Nanobody edits against bacterial pyruvate kinase

Target, a bacterial pyruvate kinase (possibly a single domain): MFGTIDRFEEEFAVVEFDDRKVVNILKNKLPKEAKEGDVLKFHHDIITIDYKETEKRKREIEDLTKDLFE

Starting nanobody: QVQLVESGGGVVQPGRSLRLSCAASGFLIRYQVIGWYRQAPGKQRELVASIISYEGKANYADSVKGRFTISRDNSKNTMYLQMNSLKPEDTAVYYCATITRHDGEVNKYWGQGTQVTVSS

In silico complex, binder last:
Amino acid sequence: MFGTIDRFEEEFAVVEFDDRKVVNILKNKLPKEAKEGDVLKFHHDIITIDYKETEKRKREIEDLTKDLFE
Amino acid sequence: QVQLVESGGGVVQPGRSLRLSCAASGFLIRYQVIGWYRQAPGKQRELVASIISYEGKANYADSVKGRFTISRDNSKNTMYLQMNSLKPEDTAVYYCATITRHDGEVNKYWGQGTQVTVSS
Repeated sequence: MFGTIDRFEEEFAVVEFDDRKVVNILKNKLPKEAKEGDVLKFHHDIITIDYKETEKRKREIEDLTKDLFE
Repeated sequence: QVQLVESGGGVVQPGRSLRLSCAASGFLIRYQVIGWYRQAPGKQRELVASIISYEGKANYADSVKGRFTISRDNSKNTMYLQMNSLKPEDTAVYYCATITRHDGEVNKYWGQGTQVTVSS
């Protein structure tokens, strides 16, 4: 299951899941290097940064932008 | 439910400016692609500007480059189109649109449109 970090608040990150649900996740449950825009992978109680999915979604956005002008 | 509401249209003289707004609800715009389209009577709807909200990278149709600026305010979940040096050829209904990802599917959503009329 994937969620994208929208922003950081004082104690938590605001994460939007692919189903549009928005959940606050305590910062201490995230990898220390996590930043806004990273795609998180949730597996049981483990949260990791999925760098491949993050880059894949960035490429998909760029491709969609080309289609909008073509 | 996804909703986009445009505002800011009106009647102005050539050479003047207008700023359009598009308020989004039902999703967060930060990691979305947003576009402004326009449709003049009897013509096809055409893309005017697009922006990748998280990085602010914008693209423009040649007919508006240097005159129009697309922007967004992610804290207000709202996007904008600043239209300067307006010409009669810019007269159209302007629509905002977004491409969203939901359950692995890509969806495009439209606002209701706002009329811009440029005449002397």

The site had two parts. The nanobody's CDR1 lay on target strands carrying D6, E16, R20 and G37, while CDR2, CDR3 and the framework met a largely helical target stretch with hydrophobic I61, L64, L68 and F69. Numbering is sequential along each chain and follows no antibody scheme. Every structure and outcome here was computed, and none was confirmed by experiment. Each mutant was made from and compared with the working design, the best nanobody up to that point.

1. S50V, I52L and R101D were combined. S50 had grazed target L68 and F69, I52 had rested on target I61, and R101 had formed a salt bridge with target E60, near R57. The mutant ranked lower and was dropped. It could not be placed reliably; an acid facing target E60 is one possible cause.

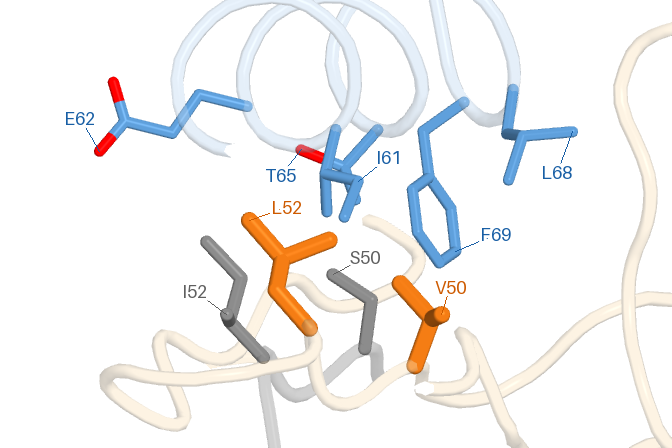
I52L and S50V near target I61, T65, L68 and F69, with old side chains gray, new ones orange and target residues blue. These views use one predicted model apiece and draw its polar contacts as dashes; the text counts only contacts that most of the models share.

2. R30Y replaced an arginine that held target D6 by a salt bridge and a backbone hydrogen bond, and I52E replaced the contact with target I61. The modelled interaction got weaker, and neither edit was kept. No dependable pose emerged. Losing the charge pair or putting a carboxylate against a hydrophobic surface could each be responsible.

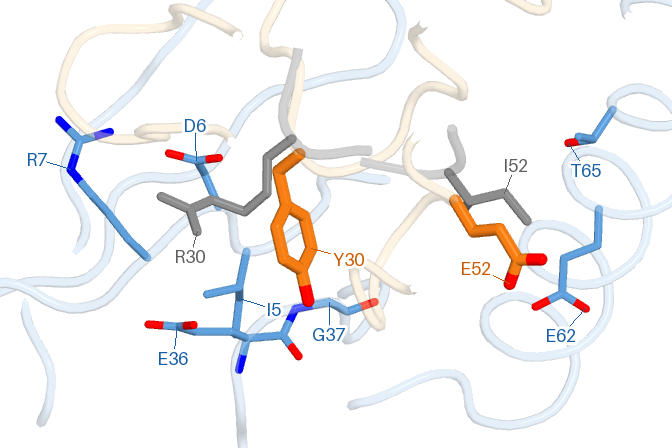
R30Y and I52E with target D6, R7, E62 and T65.

3. L28K came with D103N. L28 had lain against target D6, E16 and V22, its backbone bonded to E16, while D103 had only brushed target D18 and D19. The mutant was predicted to bind more weakly and was discarded. Its placement was uncertain, though lysine may replace leucine's branched, nonpolar surface poorly.

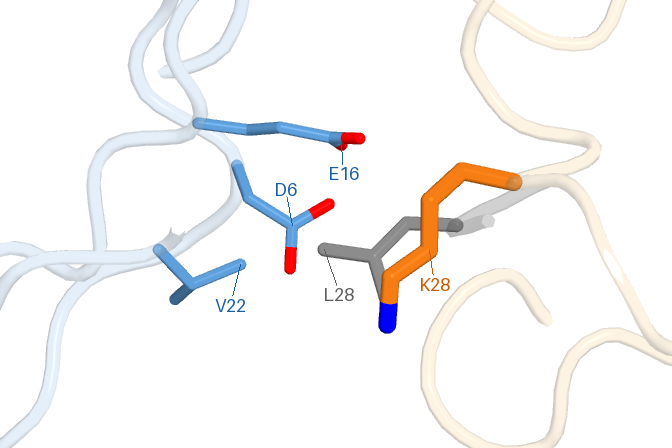
L28K with target D6, E16 and V22.

4. H102R changed a histidine lying on target R20, and Y109W changed a residue with no consistent contact. The mutant ranked higher and became the working design. R102 just reached target E60, and W109 found no steady partner. Binder V33 and R101 gained contact with target L64, and binder A61 with target F69, while Y54 left target K58. Closer seating on the helix may explain the gain, but neither edit was isolated.

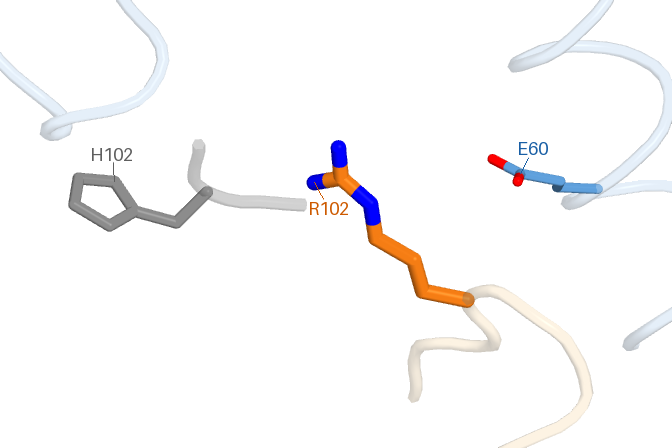
H102R near target E60, with the old binder laid onto the new pose.

5. Y31F was paired with R102Y. Y31 had touched target D6 and G37 and hydrogen-bonded to the G37 backbone; R102 had grazed target E60. The result was expected to be a weaker binder and was set aside. F31 touched target T4, I5 and G37 without the bond, and Y102 brushed target D18. The missing hydroxyl, the missing charge or both may have mattered.

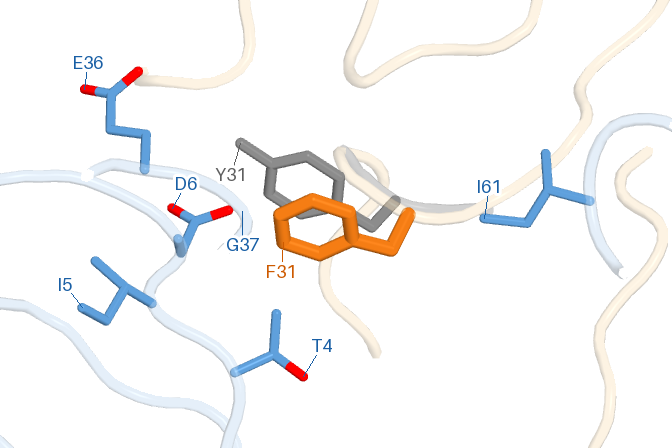
Y31F with target T4, I5, D6 and G37.

6. V106T altered a CDR3 valine that sat against target L64. The modelled interaction got stronger, and the edit was kept. T106 touched target L64 only lightly, while binder Y31 regained contact with target T4. A polar group of valine's size may suit this edge of the interface, though the contacts do not clearly explain the gain.

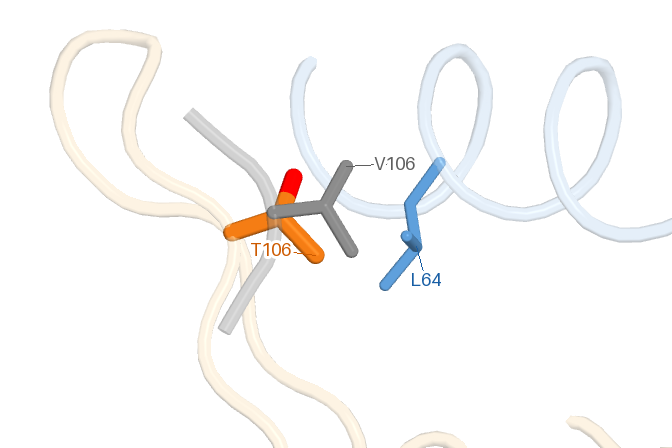
V106T beside target L64.

7. I34L and K57V changed CDR1 and CDR2 residues without steady contacts, and W109Y reverted a tryptophan that skimmed target R20. The mutant was predicted to bind more tightly and became the working design. None of the new residues held the target consistently, but R101 now lay against target E60, so the effect was probably indirect.

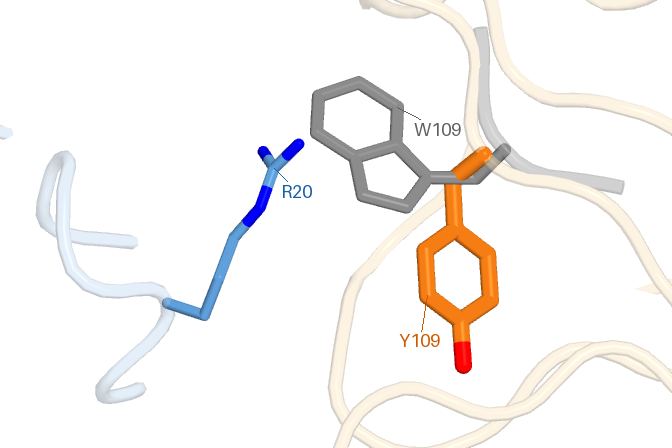
W109Y near target R20.

8. S50K, I99L and R102K were made together. S50 had grazed target L68 and F69, I99 had covered target L64 and L68, and R102 by now lay along target R57 and paired with E60. The mutant ranked far lower and was dropped. K50 met target T65, L68 and F69 and bonded to the T65 backbone, but L99 kept only target L68, K102 lost its contacts, and D103 lost a backbone bond to target E60. The CDR3 losses, or a charge in the hydrophobic patch, may have outweighed the additions.

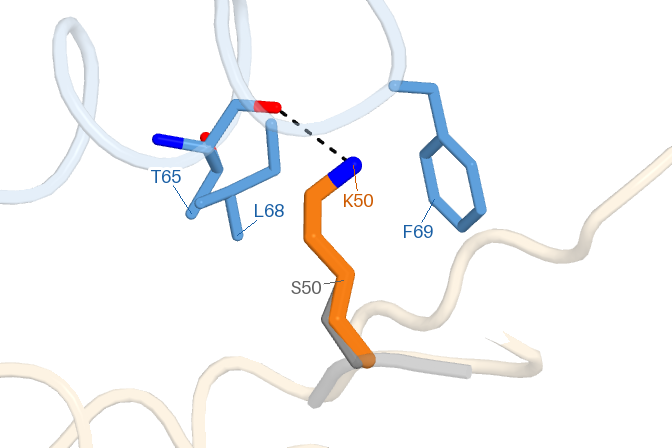
S50K with target T65, L68 and F69.

9. I52W, R102H and D103R all fell along the helix. I52 had touched target I61 and T65, while R102 and D103 had formed salt bridges with target E60 and K56, respectively. The modelled interaction got much weaker, and the working design stood. With no trustworthy pose, crowding by tryptophan and disrupted charge pairing are only possibilities.

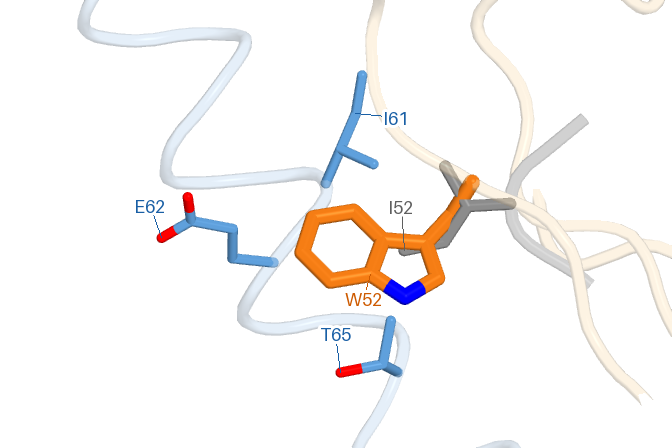
I52W with target I61, E62 and T65.

10. R30G removed the side chain that gripped target D6 and lay near the like-charged target R7. The mutant was predicted to bind far more weakly and was discarded. G30 scarcely reached target D6. Y54 gained target I61, but A61 left target F69, and R101 and R102 lost contacts with target E60. This suggests that R30 helps position the whole nanobody, although glycine's flexibility could also contribute.

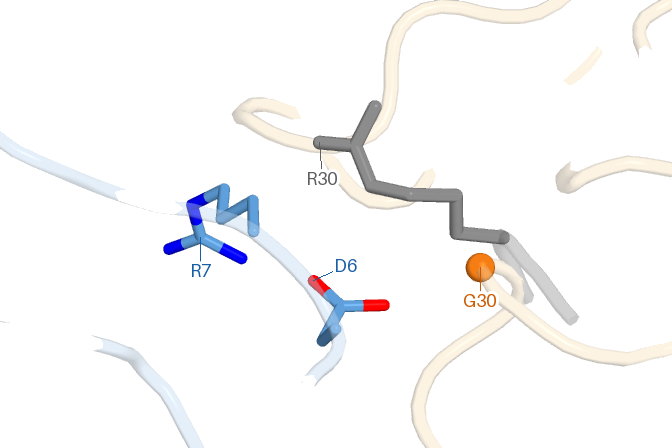
R30G with target D6 and R7.

11. V33F, S50A and I52L changed neighbours facing the helix. V33 had touched target I61, L64 and T65, S50 had grazed target L68 and F69, and I52 had met target I61 and T65. The mutant was expected to be a much weaker binder and was not kept. F33 met target T65 and L68, A50 target F69, and L52 only target T65, while R30 switched its salt bridge from target D6 to E36. The larger ring may have displaced the binder, but its effect was not separated from the others.

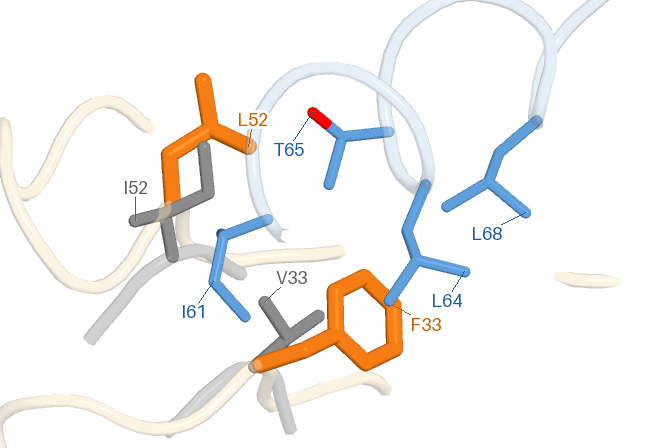
V33F and I52L with target I61, L64, T65 and L68.

12. I99F enlarged the CDR3 residue covering target L64 and L68. The mutant ranked lower, so isoleucine stayed. F99 touched both leucines, and hydrogen bonds appeared to target I5 and R20. However, R102 lost its salt bridge, A61 left target F69, and binder E55 approached the like-charged target E62. Accommodating the ring probably shifted the surrounding interface.

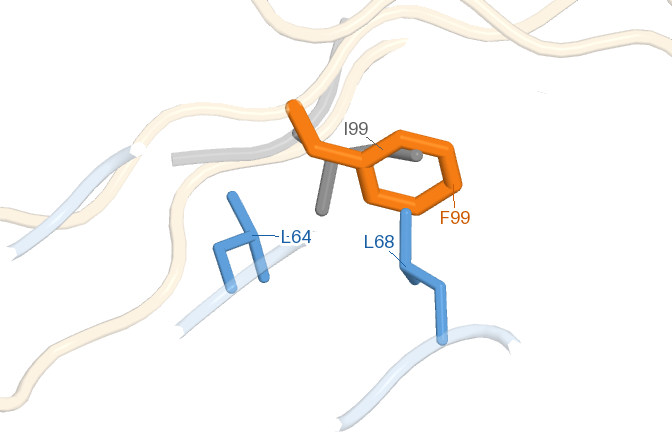
I99F with target L64 and L68.

13. Y54F took the hydroxyl off a CDR2 tyrosine that had no steady contact. The modelled interaction got much weaker, and the edit was dropped. F54 settled on target K58 and I61, while V33 lost target I61, Y31 traded target D6 for R57, and R30 gained a bridge to target E36. The more hydrophobic ring may have drawn the binder into a poorer position, though the size of the loss is hard to explain.

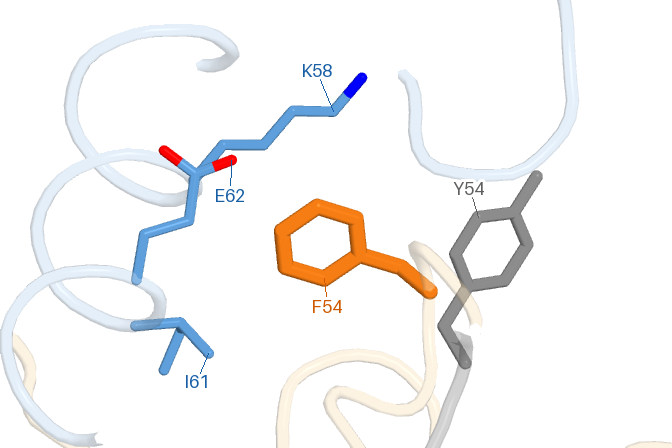
Y54F with target K58, I61 and E62.

14. R30G, Y31L and E55D were combined. R30 had held target D6, Y31 had touched target T4 and D6 and bonded to G37, and E55 had no steady partner. The mutant ranked far lower and was set aside. G30 made a backbone bond to target D6, L31 touched target T4, D6 and E16, and D55 stayed free. The salt bridges to target D6 and E60 and the bond to target G37 were gone. R30G had been very costly alone and could account for much of this.

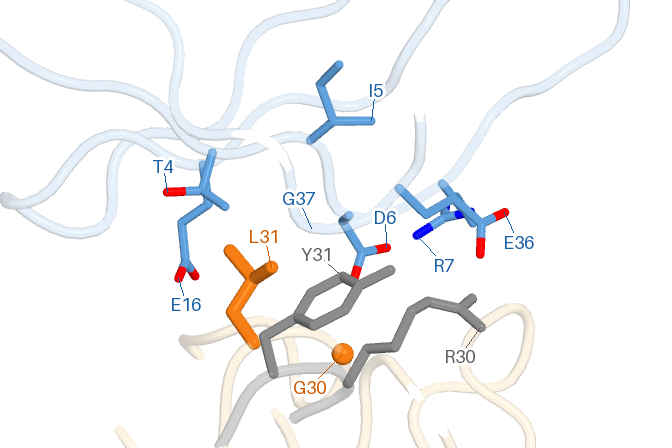
Y31L and R30G with target T4, D6, E16 and G37.

15. T106A shortened the threonine that lightly touched target L64. The mutant was predicted to bind more weakly, so threonine stayed. A106 had no steady contact, R101 lost its salt bridge to target D67, and R102 moved from target E60 to D18, near the positive R20. Since threonine outranked both valine and alanine, branching and a hydroxyl together may help hold CDR3 in place.

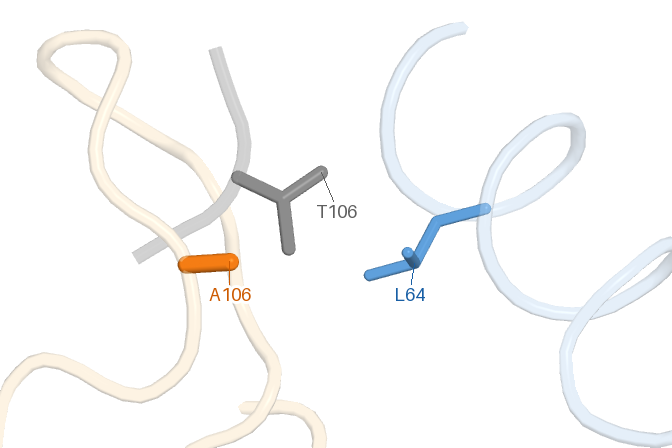
T106A beside target L64.

16. F27A, N59Y and I99F were made together. F27 had rested on target R20, N59 on target F69, and I99 on target L64 and L68. The mutant was expected to be a weaker binder and was not kept. Those contacts persisted, and Y59 added target T65. As with I99F alone, A61 left target F69, R102 lost its bridge, and E55 neared target E62, which points to that edit as a likely contributor.

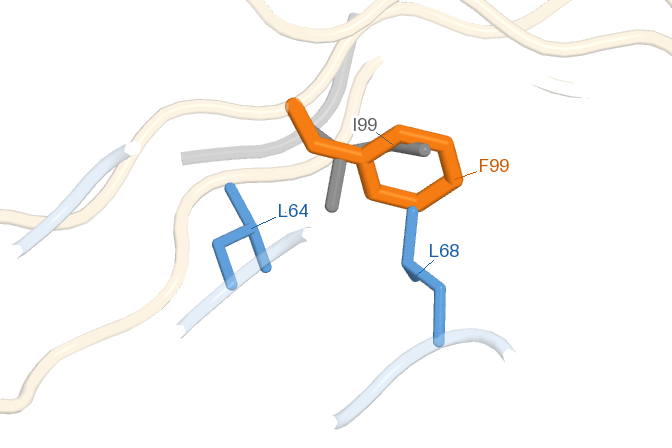
I99F with target L64 and L68.

The best design was mutant 7, carrying I34L, K57V, H102R and V106T, with position 109 back to tyrosine. It ranked far higher than the start, and its interface was predicted with moderate confidence.

Final nanobody: QVQLVESGGGVVQPGRSLRLSCAASGFLIRYQVLGWYRQAPGKQRELVASIISYEGVANYADSVKGRFTISRDNSKNTMYLQMNSLKPEDTAVYYCATITRRDGETNKYWGQGTQVTVSS

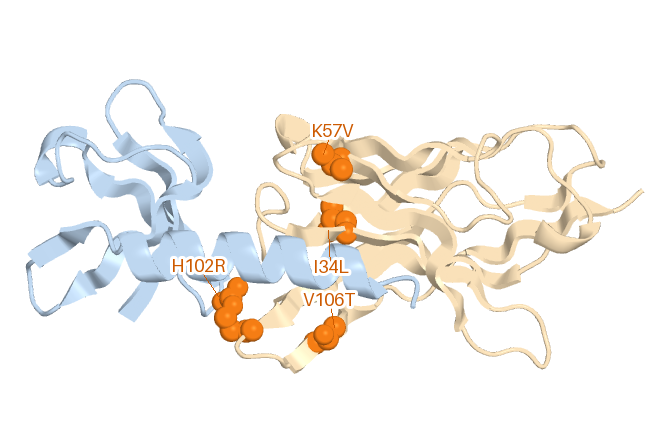
The final complex, with the target pale blue, the binder pale orange and side chains that differ from the start as orange spheres.

On the target's strands, the predictions favor an arginine at binder position 30 to pair with target D6. They also appear to favor leucine at 28 against target V22 and tyrosine at 31 for the G37 backbone, although those positions were only changed alongside others. On the target's hydrophobic stretch from I61 to F69, they favor compact, branched side chains at binder V33, I52 and I99, supported by L47, N59 and A61. In CDR3 they favor threonine at 106 and complementary charges, with R101, R102 and D103 meeting target D67, E60 and K56, respectively.

The predictions argue against glycine at 30, phenylalanine at 54 or 99, and alanine at 106. Less directly, they disfavor large rings at 33 or 52 and charges at 50 or 52. New local contacts generally did not pay when the existing hold on target D6, E60 or I61 loosened.